Side-chain swaps in a nanobody against an S23 ribosomal protein

The target was an S23 ribosomal protein from Cytophagales, or possibly one domain of it. The site lay across helices near both ends of its sequence and the neighboring N-terminal loop.

Target sequence: MAKVEQFEDLIVWQEGLAQAIGIYKLLADCKDYSLRDQMRRSSVSVPSNIAEGFERHANKEFIRFLRIAKGSNGELRTQIHLAVAVNLLDAETGQALIAKSRVISSMLQNLIKTRLERF

Starting nanobody (VHH): QVQLQESGGGLVQAGGSLRLSCTTSGFTDNIYPMSWFRQAPGEEREFVGEILVPTGTTRYADSVKGRFTISRDNAKNTFYLQMNSLKTEDTAVYYCARGDPFFTSGSAEHADPWGQGTQVTVSS

Modelled complex:
């Protein structure tokens, strides 16, 4: 049984989970409950869809769920932009979060490309 | 072409500290893990830790957590392994390598390229 892998070993899953943890901690005292809840949902969806795609054990399904995860990450990044624009987050914090979200999107894109090329 | 060169190894007494360097050239990718491994005589290469470029996220093997720290210089071409509270079991050849871009480095199998290695010897 060489080469058994788990979704927890995926770097993009670990980065997605770390992002979601950061969003939860950042918004713990946020009083705009609607935006907070939307941002938390979007952030959870990123690692959740990566994991679901992996567990379906079919390359087409994995790619499909990686694309959904990338979509959720774009939704989160939009909400970060909104949070800065309405002064819920300062610009420096927002830029750091946007930069991390862009890296996660690039990792998802690279993984999707690799899965399309190999299979 | 991508090249890696380790330096900074040497002889140090237990409890001491040492800083290893890994100088990189020819890297064109902007997202990758840079990993440190070590190999004692007769053993397989063992994961020590890694840093993800560009987020700076680090992770470490349990055997070195709290004692070793990985960092990157501002010029973005040198990575460091700061080793504190050294133990005799840390004696090994230390390698830097570009890790697998998709999976965490638990295995040397997916790391490429590798440096030449630098010897660290911890005496009691």
């Amino acid at each position: 049984m060489a080469k058994v892998e788990q979704f927890e070993d995926l770097i993009v899953w670990q980065e997605g989970l770390a992002q979601a943890i950061g969003i939860y901690k950042l918004l713990a005292d946020c009083k705009d409950y609607s935006l907070r809840d939307q941002m938390r949902r979007s952030s959870v969806s990123v690692p959740s869809n990566i994991a679901e795609g992996f567990e379906r054990h079919a390359n087409k399904e994995f790619i499909r769920f990686l694309r959904i995860a990338k979509g959720s990450n774009g939704e989160l990044r939009t909400q970060i932009h909104l949070a800065v624009a309405v002064n819920l987050l300062d610009a420096e914090t927002g830029q750091a979060l946007i930069a991390k979200s862009r890296v996660i999107s690039s990792m998802l894109q690279n993984l999707i490309k690799t899965r399309l090329e190999r299979f | 072409q991508v090249q890696l060169q380790e330096s900074g190894g040497g002889l140090v007494q237990a409890g001491g500290s040492l800083r290893l360097s890994c100088t990189t050239s020819g890297f064109t990718d902007n997202i990758y893990p840079m990993s440190w491994f070590r190999q004692a005589p007769g053993e397989e290469r063992e994961f020590v830790g890694e840093i993800l470029v560009p987020t700076g996220t680090t992770r470490y093997a349990d055997s070195v957590k709290g004692r070793f720290t990985i960092s990157r210089d501002n010029a973005k071409n040198t990575f460091y392994l700061q080793m504190n509270s050294l133990k005799t079991e840390d004696t090994a050849v230390y390698y830097c390598a570009r890790g697998d871009p998709f999976f965490t480095s638990g295995s040397a199998e997916h790391a490429d390229p590798w440096g030449q290695g630098t010897q660290v010897t911890v005496s009691s």

Every structure and every effect on binding here came from computation, not experiment. Numbering runs sequentially along each chain, with no antibody scheme. Each mutant was made from, and compared with, the best design so far, called the baseline.

The first swap was Phe103 to Tyr in the binder's CDR3, where Phe lay against target Glu5, Asp9 and Leu10. The mutant was expected to bind about as tightly, so Phe stayed. Tyr touched target Val4, Asp9 and Leu10, and its hydroxyl apparently added little.

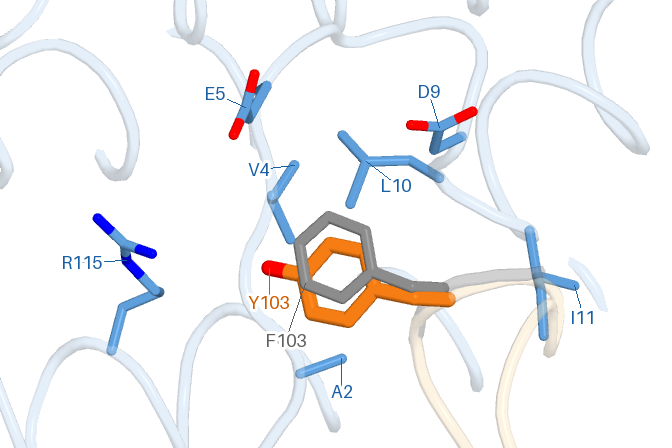
Phe103 to Tyr, with the old side chain gray, the new one orange, and target residues including Val4, Asp9 and Leu10 blue. The close-ups each come from a single predicted structure, whose polar contacts are dashed; only those that persist from model to model count as bonds in the text.

Binder Pro101, in CDR3, only grazed target Ile11 and was swapped to Leu. The binding prediction was a large loss, and Pro stayed. The mutant could not be placed reliably on the target, so contacts offer no explanation. Proline's rigid backbone may help shape the loop.

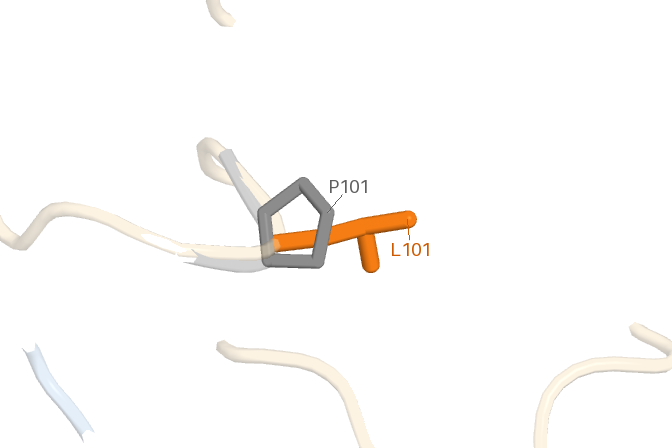
Pro101 to Leu, with no target residue near enough to draw.

In CDR2, binder Leu52 to Ile changed a residue resting on target Ile11, Glu15 and Met107. Predicted affinity rose, and this mutant became the baseline. Ile kept only the Ile11 contact. Its branching may have fitted better, but the contacts alone do not explain the gain.

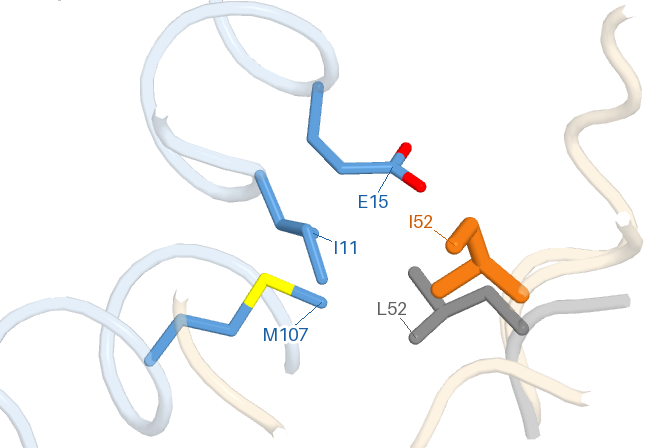
Leu52 to Ile beside target Ile11, Glu15 and Met107.

Binder Thr104 to Gly removed a CDR3 side chain that touched target Gln14, at a position sharing a backbone hydrogen bond with target Asp9. Binding was expected to be about as tight, and Thr stayed. Gly lost both interactions and merely brushed target Ile11, suggesting they were dispensable in this setting.

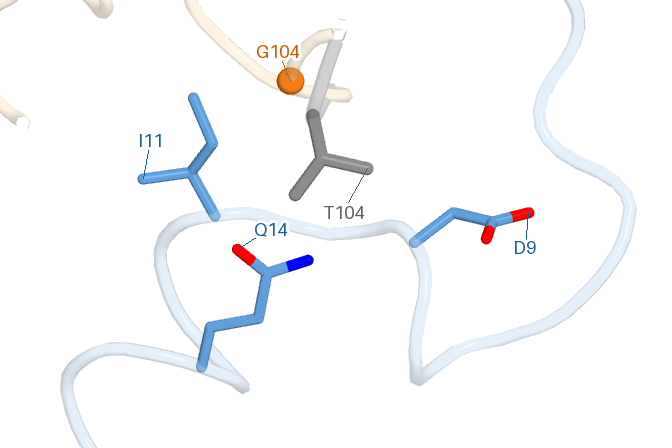
Thr104 to Gly near target Asp9, Ile11 and Gln14.

Phe103 to Tyr was tried on the Ile52 baseline, where Phe contacted target Val4 and Leu10. The computed verdict was essentially no change, so Phe remained. Tyr lay against target Lys3, Val4 and Asp9 and hydrogen bonded to the backbone of Lys3 and Glu5, while binder Thr104 gained bonds to target Asp9 and Gln14. The new bonds may only have repaid the cost of displacing water.

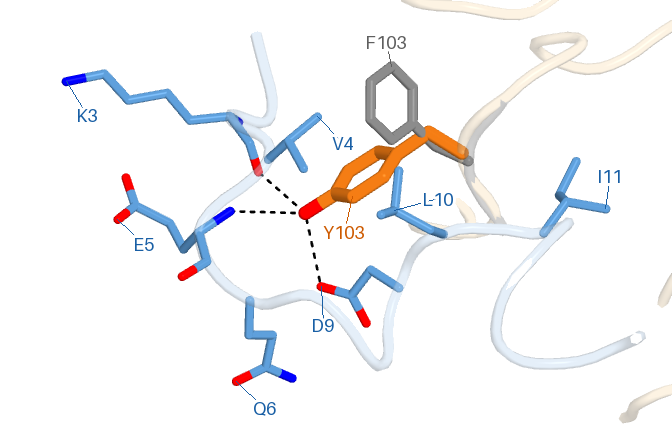
Phe103 to Tyr among target Lys3, Val4, Glu5 and Asp9.

Binder Phe102, in CDR3, was swapped to Met. Phe sat against target Asn110, Leu111 and Thr114, and its backbone hydrogen bonded to that of Ile11. Modelled affinity fell, and Phe was kept. Met still reached Asn110 and Leu111 but lost Thr114 and the backbone bond, and new contacts from binder Glu109 to the target's N-terminus did not compensate. A flexible chain probably covers this patch less well than a ring.

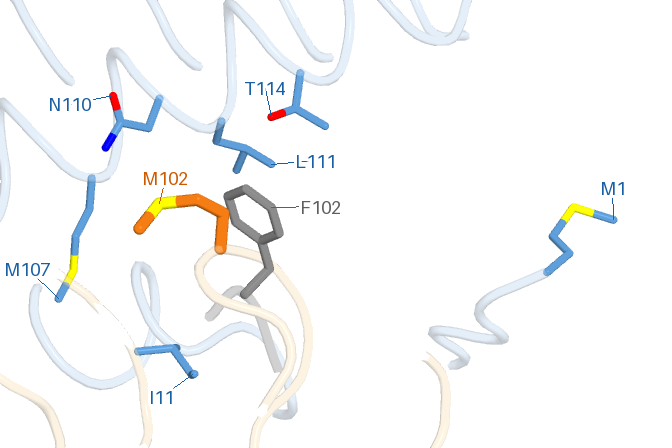
Phe102 to Met with target Ile11, Asn110, Leu111 and Thr114.

Binder Thr55 to Ser altered a CDR2 residue that hydrogen bonded to target Glu15 and nestled against both Glu15 and Val103. The mutant was expected to bind less tightly and was dropped. Ser kept the hydrogen bond but lost the packing, which suggests that threonine's methyl group mattered.

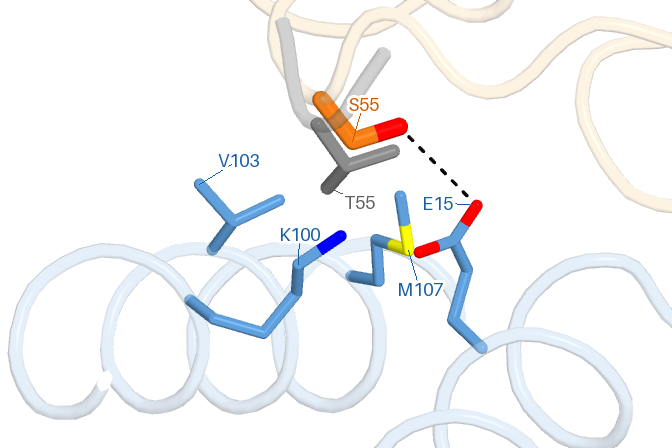
Thr55 to Ser near target Glu15 and Val103.

Binder Thr104, with its backbone bond to target Asp9 and its contact with Gln14, was swapped to Arg. The prediction was a loss of binding, so Thr stayed. Arg preserved both interactions and added a hydrogen bond to Gln14, but binder Thr57 stopped packing against target Glu15. The long side chain may have nudged the neighboring interface out of position.

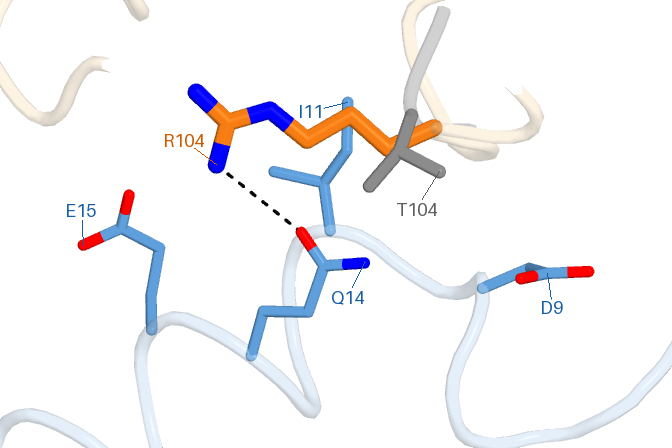
Thr104 to Arg with target Asp9, Gln14 and Glu15.

In CDR2, binder Pro54 to Gly removed a ring that leaned on target Val103. Computed affinity rose, and Gly54 joined Ile52 in the baseline. Gly hardly reached Val103, but binder Ile31 gained contact with target Asn110, and binder Thr104 traded packing against target Gln14 for a hydrogen bond. A more flexible loop may have let the nanobody settle differently.

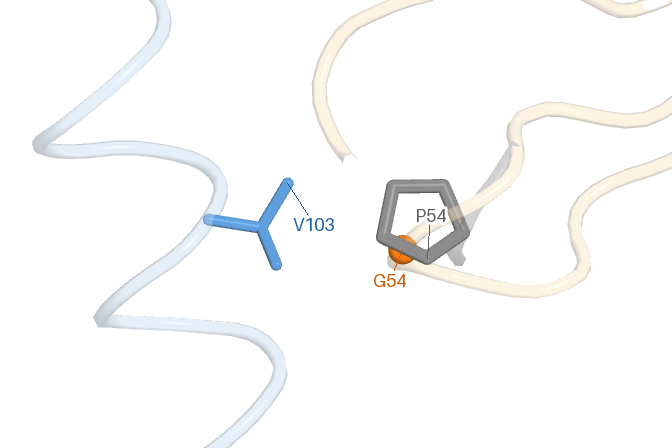
Pro54 to Gly beside target Val103.

Binder Phe103, still against target Val4 and Leu10, was swapped to Thr. This mutant was expected to bind more tightly and became the baseline. Thr made only glancing contact with target Ala2, Val4, Asp9 and Ile11, so direct packing does not explain the gain. Perhaps a smaller residue is easier to accommodate beside the target's N-terminal loop.

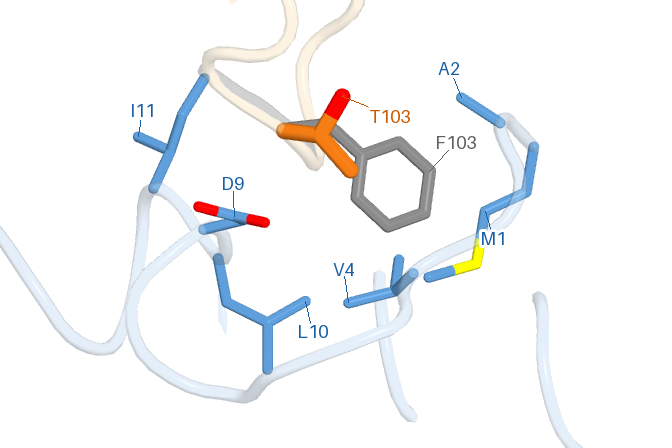
Phe103 to Thr among target Ala2, Val4, Asp9, Leu10 and Ile11.

That lightly touching binder residue, Thr103, was then swapped to Tyr. The binding prediction was a loss, and Thr remained. Tyr pressed on target Val4, Asp9 and Leu10, while binder Phe102 lost contact with target Met1. This fitted the earlier results, with the two aromatics comparable and both possibly too bulky.

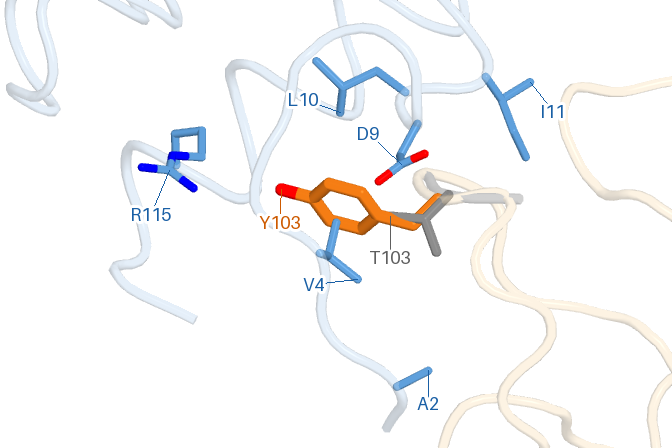
Thr103 to Tyr near target Val4, Asp9 and Leu10.

Binder Ile52, resting on target Ile11, was swapped back to Leu. Predicted affinity held about steady, and Ile stayed. Leu contacted target Glu15 and Met107 instead. The earlier advantage of Ile seems to have depended on its surroundings, which now included binder Gly54 and Thr103.

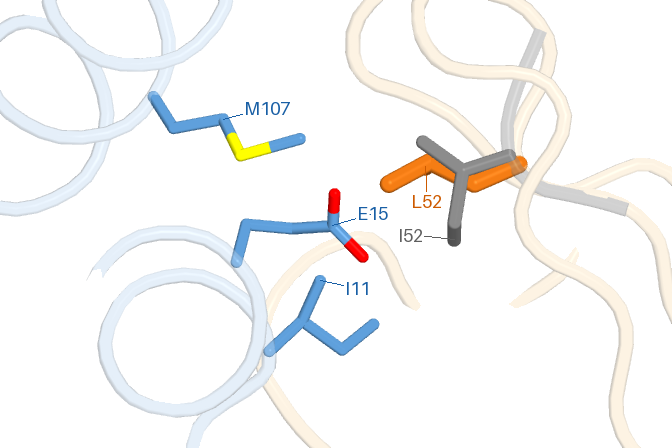
Ile52 to Leu beside target Ile11, Glu15 and Met107.

Binder Thr104 to Tyr replaced a residue that now touched target Ile11 and Gln14 and hydrogen bonded to Gln14 and the Asp9 backbone. The mutant was expected to bind far less tightly and was dropped. Tyr lost all of these and lay against target Ala2, Lys3 and Val4. Since Gly was tolerated and Arg was not, space here is probably limited.

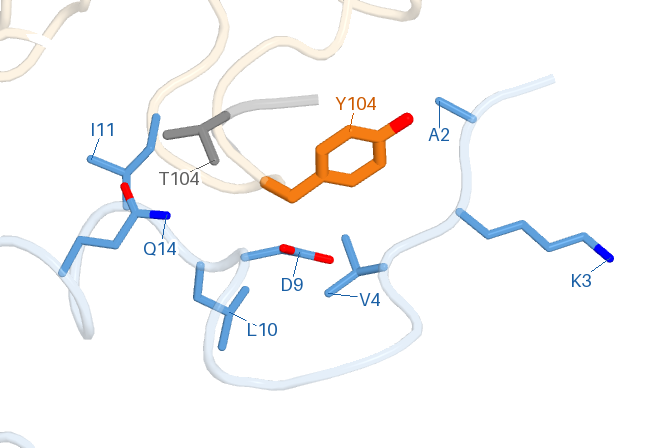
Thr104 to Tyr with target Ala2, Lys3, Val4, Asp9 and Gln14.

In CDR1, binder Asn30 just skimmed target Val103 and was swapped to Ser. The computed call was no real change, so Asn stayed. Ser sat more closely against Val103, and binder Thr103 against target Ala2, but these contacts apparently counted for little.

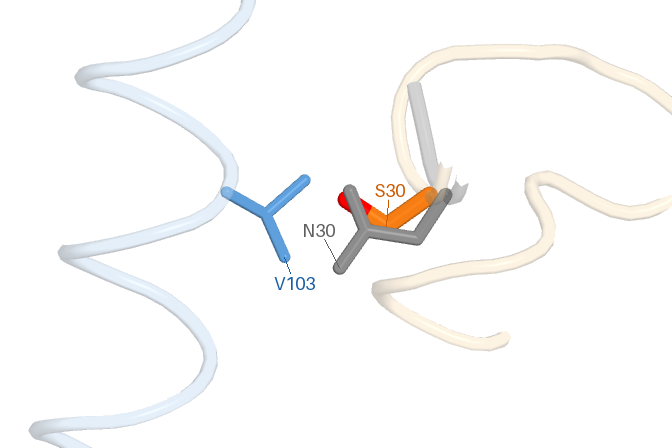
Asn30 to Ser beside target Val103.

Phe102 to Met was tried on the current baseline, where Phe touched target Met1, Asn110, Leu111 and Thr114 and kept its backbone bond to Ile11. Modelled affinity fell sharply, and Phe stayed. Met contacted target Met107, Asn110 and Leu111, but the Ile11 bond was gone, as was the backbone bond from binder Thr104 to target Asp9. The ring may help hold the CDR3 backbone in register.

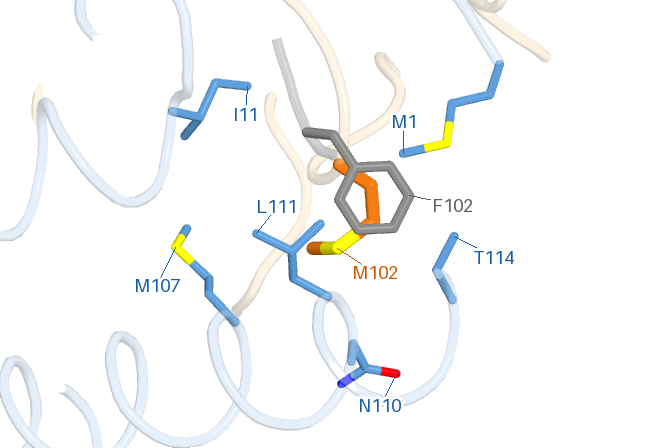
Phe102 to Met among target Met1, Met107, Asn110, Leu111 and Thr114.

Binder Thr55 to Gly removed the side chain that hydrogen bonded to target Glu15 and lay against Glu15 and Val103. Binding was expected to be much weaker, so Thr was kept. Gly had only faint contact with target Glu15 and Lys100. Taken with the Ser mutant, this suggests that both hydroxyl and methyl contributed.

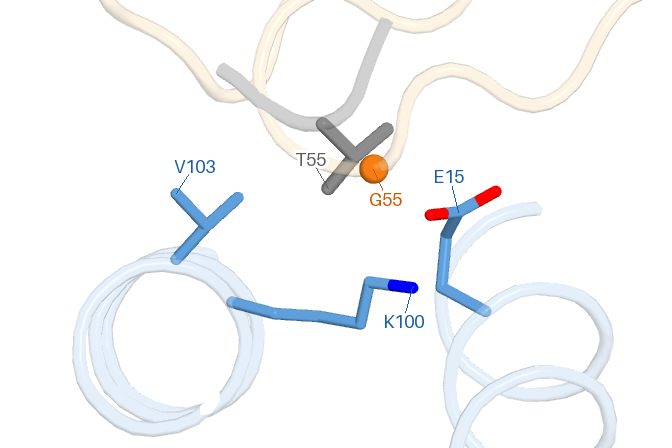
Thr55 to Gly near target Glu15, Lys100 and Val103.

Binder Phe102, with the same contacts to target Met1, Ile11, Asn110, Leu111 and Thr114, was swapped to Leu. The prediction was a large loss, and the baseline stood. Leu kept only Asn110 and Leu111. Binder Thr104 lost its contact with target Ile11 and its bond to Gln14, and the backbone bond with target Asp9 shifted to binder Ser105. Hydrophobicity alone seemingly could not replace the ring's size and shape.

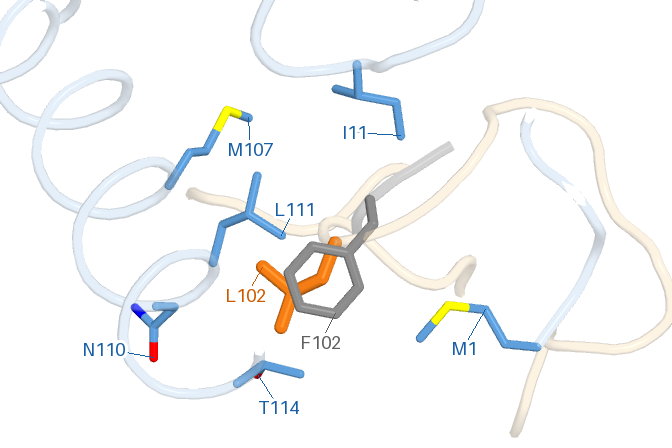
Phe102 to Leu with target Met1, Ile11, Asn110, Leu111 and Thr114.

The best design overall carried Leu52 to Ile, Pro54 to Gly and Phe103 to Thr. It was predicted to bind far better than the start, with a confidently modelled interface.

Final sequence: QVQLQESGGGLVQAGGSLRLSCTTSGFTDNIYPMSWFRQAPGEEREFVGEIIVGTGTTRYADSVKGRFTISRDNAKNTFYLQMNSLKTEDTAVYYCARGDPFTTSGSAEHADPWGQGTQVTVSS

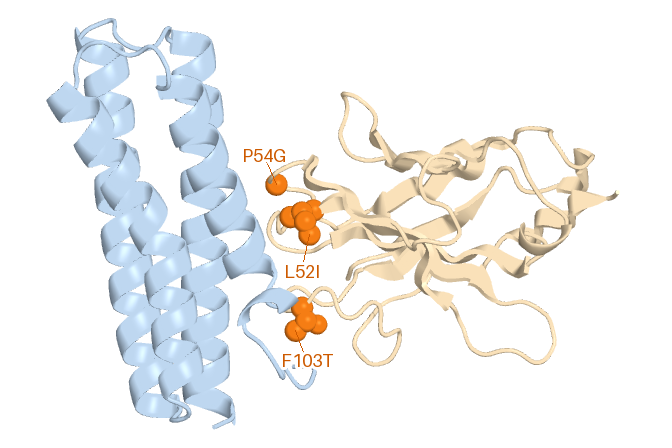
The whole final complex, with the target pale blue, the binder pale orange, and side chains that differ from the start as orange spheres.

Against this target, the predictions favor a binder anchored by Phe102, whose ring covers target Asn110, Leu111 and Thr114 while its backbone pairs with Ile11. They also favor Thr55, which offers a hydroxyl to target Glu15 and packs against Val103. Binder position 104 should stay small, with Thr able to hydrogen bond to target Asp9 and Gln14. In the final model, binder Ile31 and Ile52 added packing against target Met107 and Ile11 respectively, binder Thr57 and Arg59 hydrogen bonded to target Glu15 and Gln14, and binder His110 met the target's N-terminus. Of these supporting positions only 52 was varied, and Ile matched or beat Leu.

Elsewhere in the binder, the predictions favor Pro at 101, Gly over Pro at 54, and Thr over an aromatic at 103. They argue against Met or Leu at 102, trimming Thr55, or adding bulk at 104, and they show that extra contacts alone need not mean tighter predicted binding.